# Side-chain replacements in a nanobody designed against RimP

The target is ribosome maturation factor RimP from Cytophagales, possibly a single domain of it.

Target sequence: MALEEIIIQGYAQAALPEPDLFIVSVKVSDTPVRPKITILADGDQGISIDQCAKISRRVAKQIEEAYGEEISYVLEVSSPGVDFPLTSPRQYAKNVGRFVKITLAEGVEKVGEIREVLEDGILFAEEVKQKHKKALLEPVHVAFSDIVKAQIVISFK

Starting nanobody: QVQLQESGGGLVQAGGSLRLSCKASGITSIFDTMTWYRQAPGKERELVALISDDGKTHTVDSVKGRFTISRDNVQNTVYLEMNNLKPEDTAVYYCNALRLRTYRDYWGQGTQVTVSS

Every structure and binding outcome here is computed rather than measured.

1. Does R104K cost us anything in binding to RimP? No, predicted binding holds. In the binder's CDR3 loop, R104 rests against target P89 and forms a salt bridge with target E119. Lysine keeps the positive charge and the P89 contact but loses the bridge, which suggests that this pairing adds little. With nothing gained, the starting design remains our baseline.

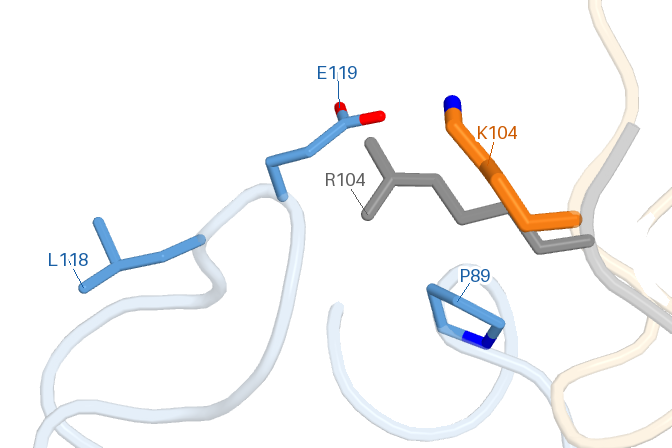
R104K beside target P89, L118 and E119, with the old side chain in gray, the new one in orange and target residues in blue. Each close-up shows one of several predicted models, with close polar atoms joined by dashes; the discussion ignores those that don't recur across predictions.

2. If we swap in S52G, does the binder hold the target any differently? Not really; the modelled hold is about the same. S52 in CDR2 only grazes target I6, as does glycine. The serine hydroxyl appears dispensable, and the baseline is unchanged.

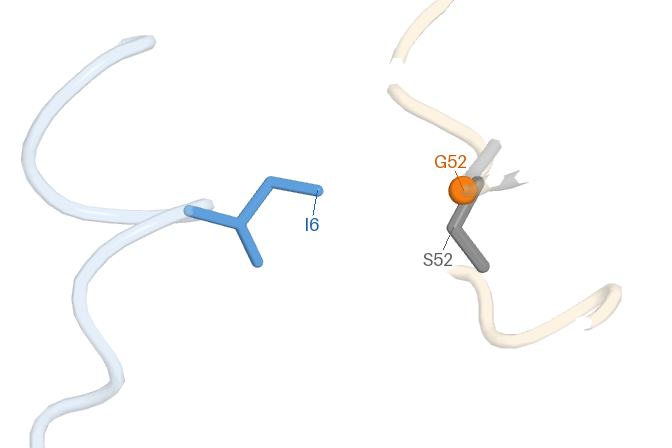
S52G shown with target I6.

3. Would S52F be a gain or a loss for binding? A large predicted loss. Where serine brushes target I6, phenylalanine leaves the binder without a reliable placement, so there are no new contacts to read. Since glycine is tolerated, a likely explanation is that this spot lacks room for an aromatic ring.

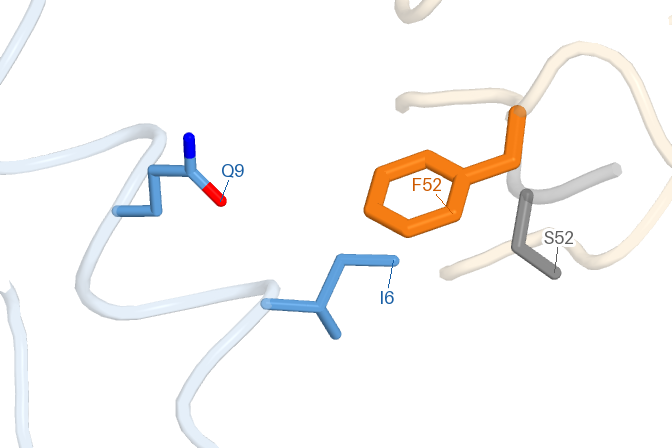
S52F next to target I6 and Q9.

4. Would you expect T33W to loosen the binder's hold? Yes, the predicted hold loosens sharply. T33 in CDR1 sits against I6 on a target helix, and the tryptophan design has no dependable bound arrangement. Threonine is compact, and the much larger indole probably cannot fit so close to the helix.

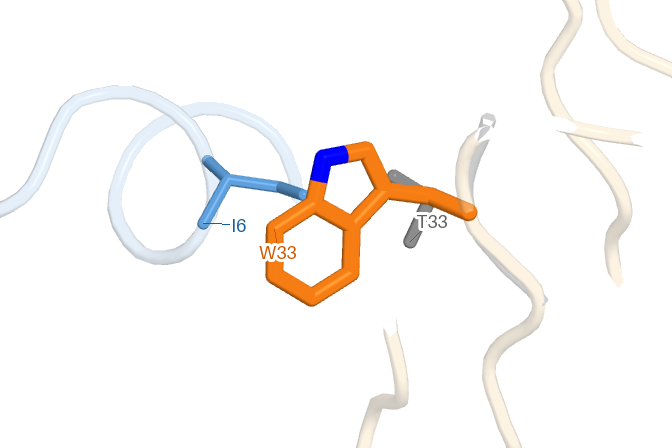
T33W near target I6, with the variant laid onto the earlier design's pose.

5. Does L98N cost us any binding? Yes, a great deal in the prediction. L98 in CDR3 leans on target Q9, whereas the asparagine design cannot be positioned with confidence. An amide might seem a natural partner for glutamine, but the result suggests that this position needs nonpolar packing.

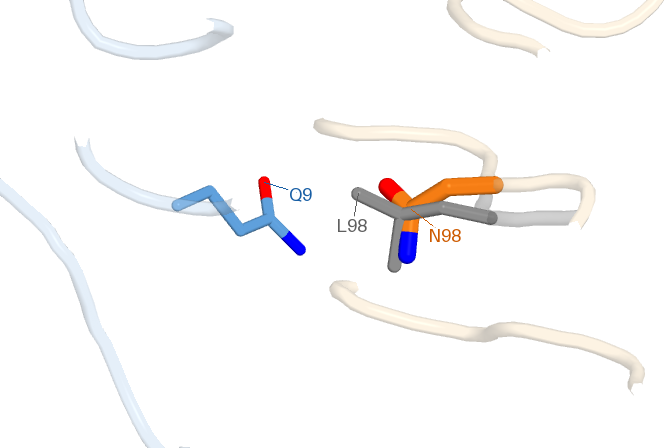
L98N alongside target Q9.

6. With H58I swapped in, does the binder hold on any differently? Yes, its computed hold is far weaker. H58 in CDR2 lies against target I7 and hydrogen bonds to target Y11. The replacement gives no trustworthy complex. Isoleucine offers a nonpolar surface, but it has neither a flat ring nor a hydrogen-bonding side chain, and either difference could matter.

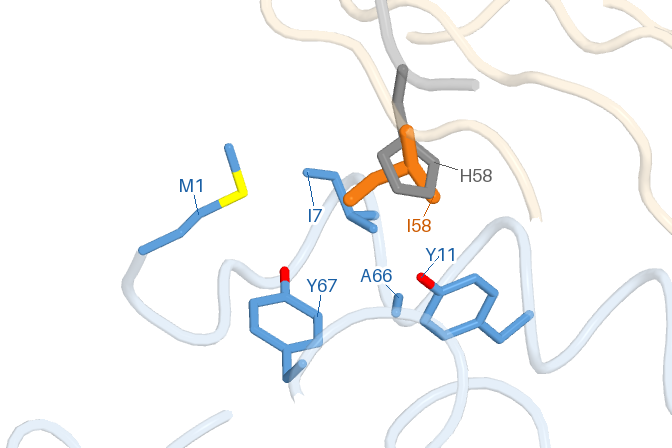
H58I among target M1, I7, Y11, A66 and Y67.

7. Is Y103S a gain or a loss for binding? A heavy loss, as modelled. Y103 in CDR3 spans target Q9 in the helix and V24, S25 and V26 in a strand, and it hydrogen bonds to the V26 backbone. With serine, the binder's placement becomes uncertain. Serine retains a hydroxyl, but presumably lacks the reach and surface to engage helix and strand together.

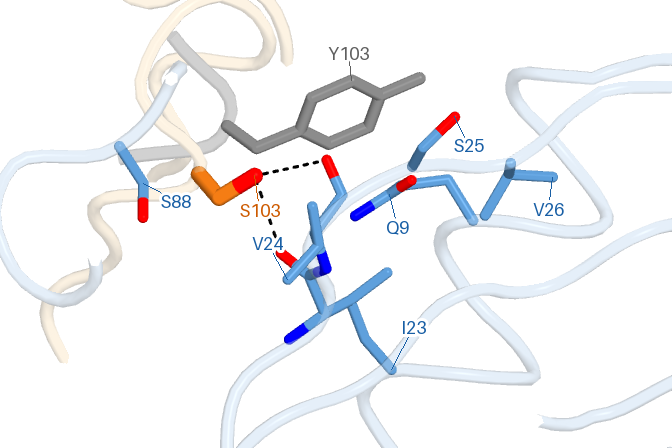
Y103S with target Q9, I23, V24, S25, V26 and S88.

8. Should we expect D105G to loosen the hold on RimP? Yes, it is predicted to loosen greatly. D105 in CDR3 hydrogen bonds to target Q13, and no convincing complex emerges with glycine. The replacement removes the bonding group and also makes the backbone more flexible, so the damage may come from the missing bond, a less ordered loop or both.

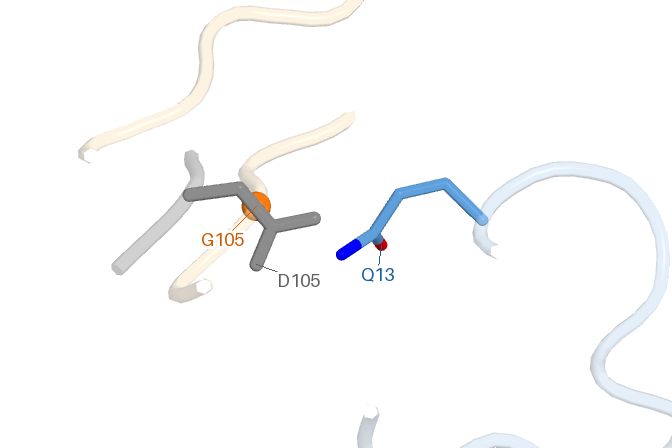
D105G beside target Q13.

9. Does T102W cost anything in binding? No, computed binding stays about level. T102 in CDR3 only skims target T87, S88 and P89, while tryptophan settles against target F144 and S145. Elsewhere, binder R104 gains packing with target E119, and binder L50 loses its contact with target I6. These changes may offset one another, and the baseline keeps threonine.

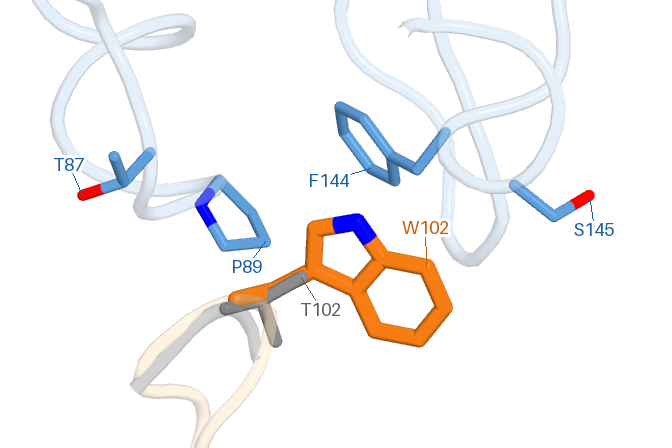
T102W amid target T87, P89, F144 and S145.

10. If we put in Y103D, does the hold change? Yes, the modelled hold weakens severely. Tyrosine covers target Q9 and the strand from V24 to V26, but the aspartate design has no well-defined binding position. As with serine, losing the ring is the simplest explanation, and placing a charge against this partly nonpolar patch may add a penalty.

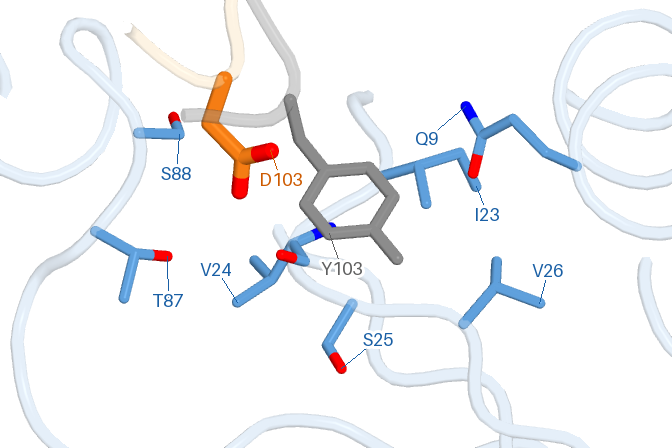
Y103D laid onto the earlier design's pose, with target Q9, I23 to V26, T87 and S88.

11. Would L98F be a gain or a loss for binding to RimP? A predicted gain. Phenylalanine keeps leucine's contact with target Q9 and also reaches target I6, while binder Y103 picks up target I23. The larger nonpolar side chain seems to fill the space along the helix more completely, consistent with the poor showing of small, polar asparagine. L98F joins the baseline.

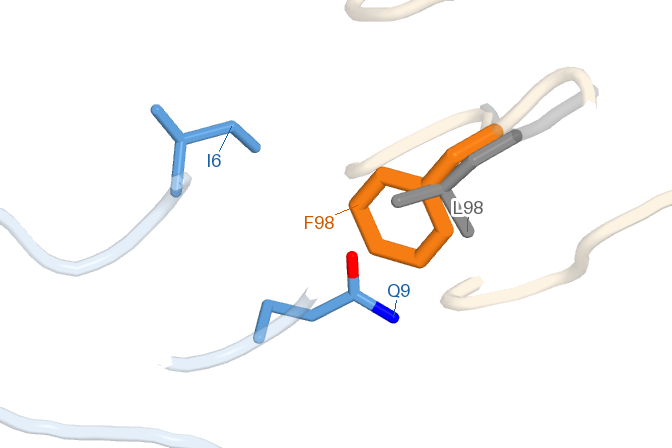
L98F shown with target I6 and Q9.

12. Would you expect L50G to loosen this new baseline's hold? No, the predicted hold is about unchanged. L50 in CDR2 touches target I6, whereas glycine makes no lasting contact and the binder shifts. Binder D32 now meets I6, and binder Y37 trades its hydrogen bond to the target G10 backbone and its contact with target Q13 for bonding and packing with target Q62. Binder E44 also stops packing against target R58. The new contacts may compensate for the old, but the baseline keeps L50.

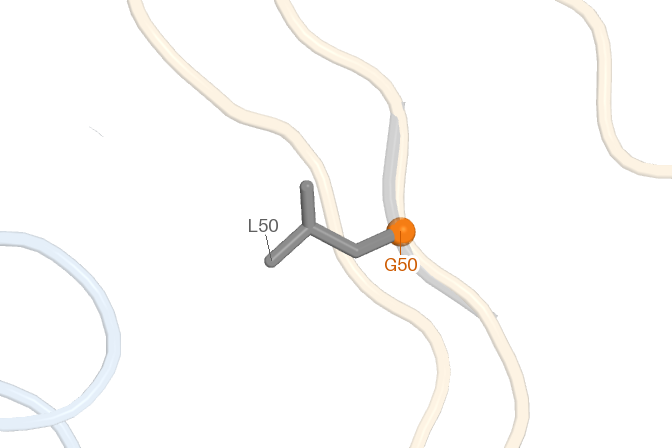
L50G, with the old binder laid onto the new pose.

13. Does Y106H cost us any binding? Yes, predicted binding drops. At this CDR3 position, both tyrosine and histidine make only glancing contact with target E119, so the local contacts do not explain the result. Elsewhere, binder E46 comes close to target E65, and repulsion between these negative charges may contribute. Y106 stays.

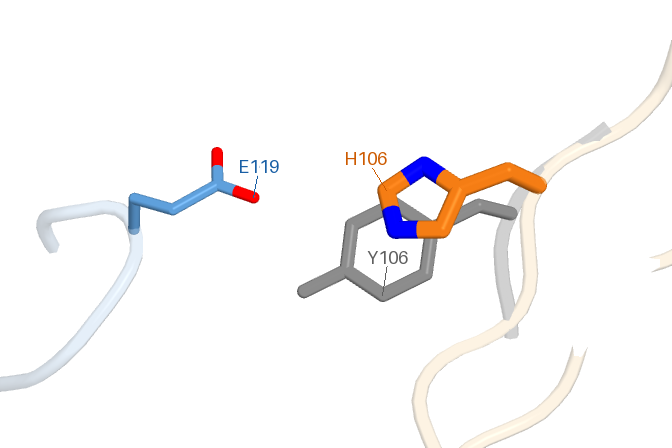
Y106H near target E119.

14. If we swap in F98P, does the binder hold on differently? Yes, it loses much of its computed hold. F98 lies against target I6 and Q9, and the proline design yields no credible docking. Proline lacks phenylalanine's reach and also constrains the backbone, so it probably sacrifices packing and may distort CDR3.

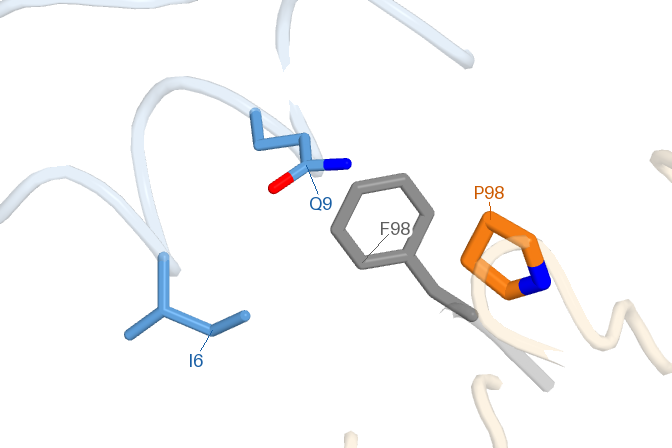
F98P next to target I6 and Q9.

15. Is T102L a gain or a loss for binding? A gain, by prediction. In the current baseline, T102 shares a backbone-to-backbone hydrogen bond with target S88. Leucine instead nestles against target F144, a good chemical match between nonpolar side chains. Tryptophan also reaches F144 without a benefit, so leucine's smaller size may fit better, although the two replacements start from different baselines. T102L is carried forward with L98F.

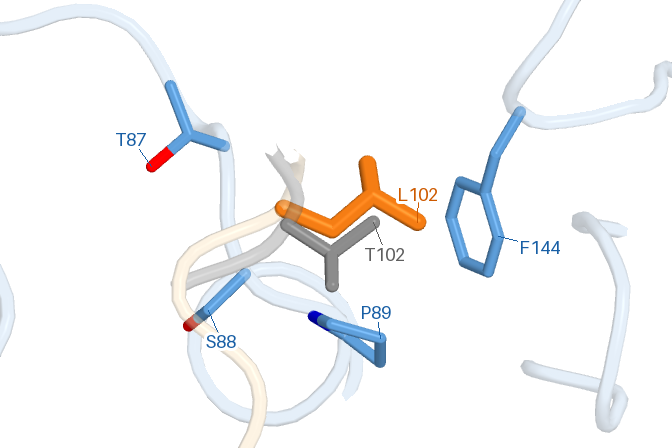
T102L among target T87, S88, P89 and F144.

16. Would you expect N96L to loosen the binder's hold? Yes, the modelled hold is far looser. N96 sits at the base of CDR3 and scarcely reaches target Q13, and the same is true of leucine. The contacts leave the loss unexplained, though the polar amide may help support the binder's own loop. The baseline keeps N96.

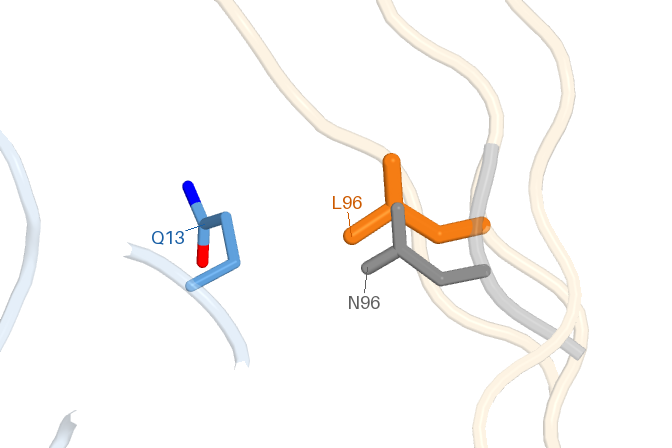
N96L alongside target Q13.

The best design overall carries L98F and T102L. It is predicted to bind far better than the starting nanobody, with moderate confidence in its modelled interface.

Final sequence: QVQLQESGGGLVQAGGSLRLSCKASGITSIFDTMTWYRQAPGKERELVALISDDGKTHTVDSVKGRFTISRDNVQNTVYLEMNNLKPEDTAVYYCNAFRLRLYRDYWGQGTQVTVSS

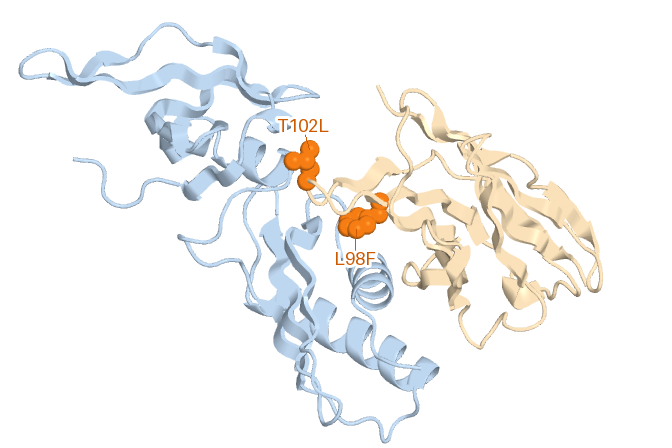
The whole final complex, with the target in pale blue, the binder in pale orange and the side chains changed by L98F and T102L as orange spheres.

So what does RimP want from a binder? The predictions favor close packing along the target helix from I6 to A14, extended by CDR3 onto neighboring surfaces. Of the side chains tried in the binder, they prefer phenylalanine at 98 against target I6 and Q9, leucine at 102 against target F144, and tyrosine at 103 to link the helix with the target strand from I23 to V26.

They also favor keeping the binder's compact T33 against target I6, along with its H58 and D105, which hydrogen bond to target Y11 and Q13 respectively. Binder N96 and Y106 are worth retaining despite their minimal contact. The binder's framework residues Y37, R45, L47 and W107 line the same helix, and its E44 and K56 form salt bridges with target R58 and E4, though no replacement tests their importance.

There is some latitude for lysine at binder position 104 and for glycine at 52 or 50, the latter with a shifted pose. The predictions argue against bulky rings at 33 and 52, short polar side chains at 98 and 103, and proline at 98.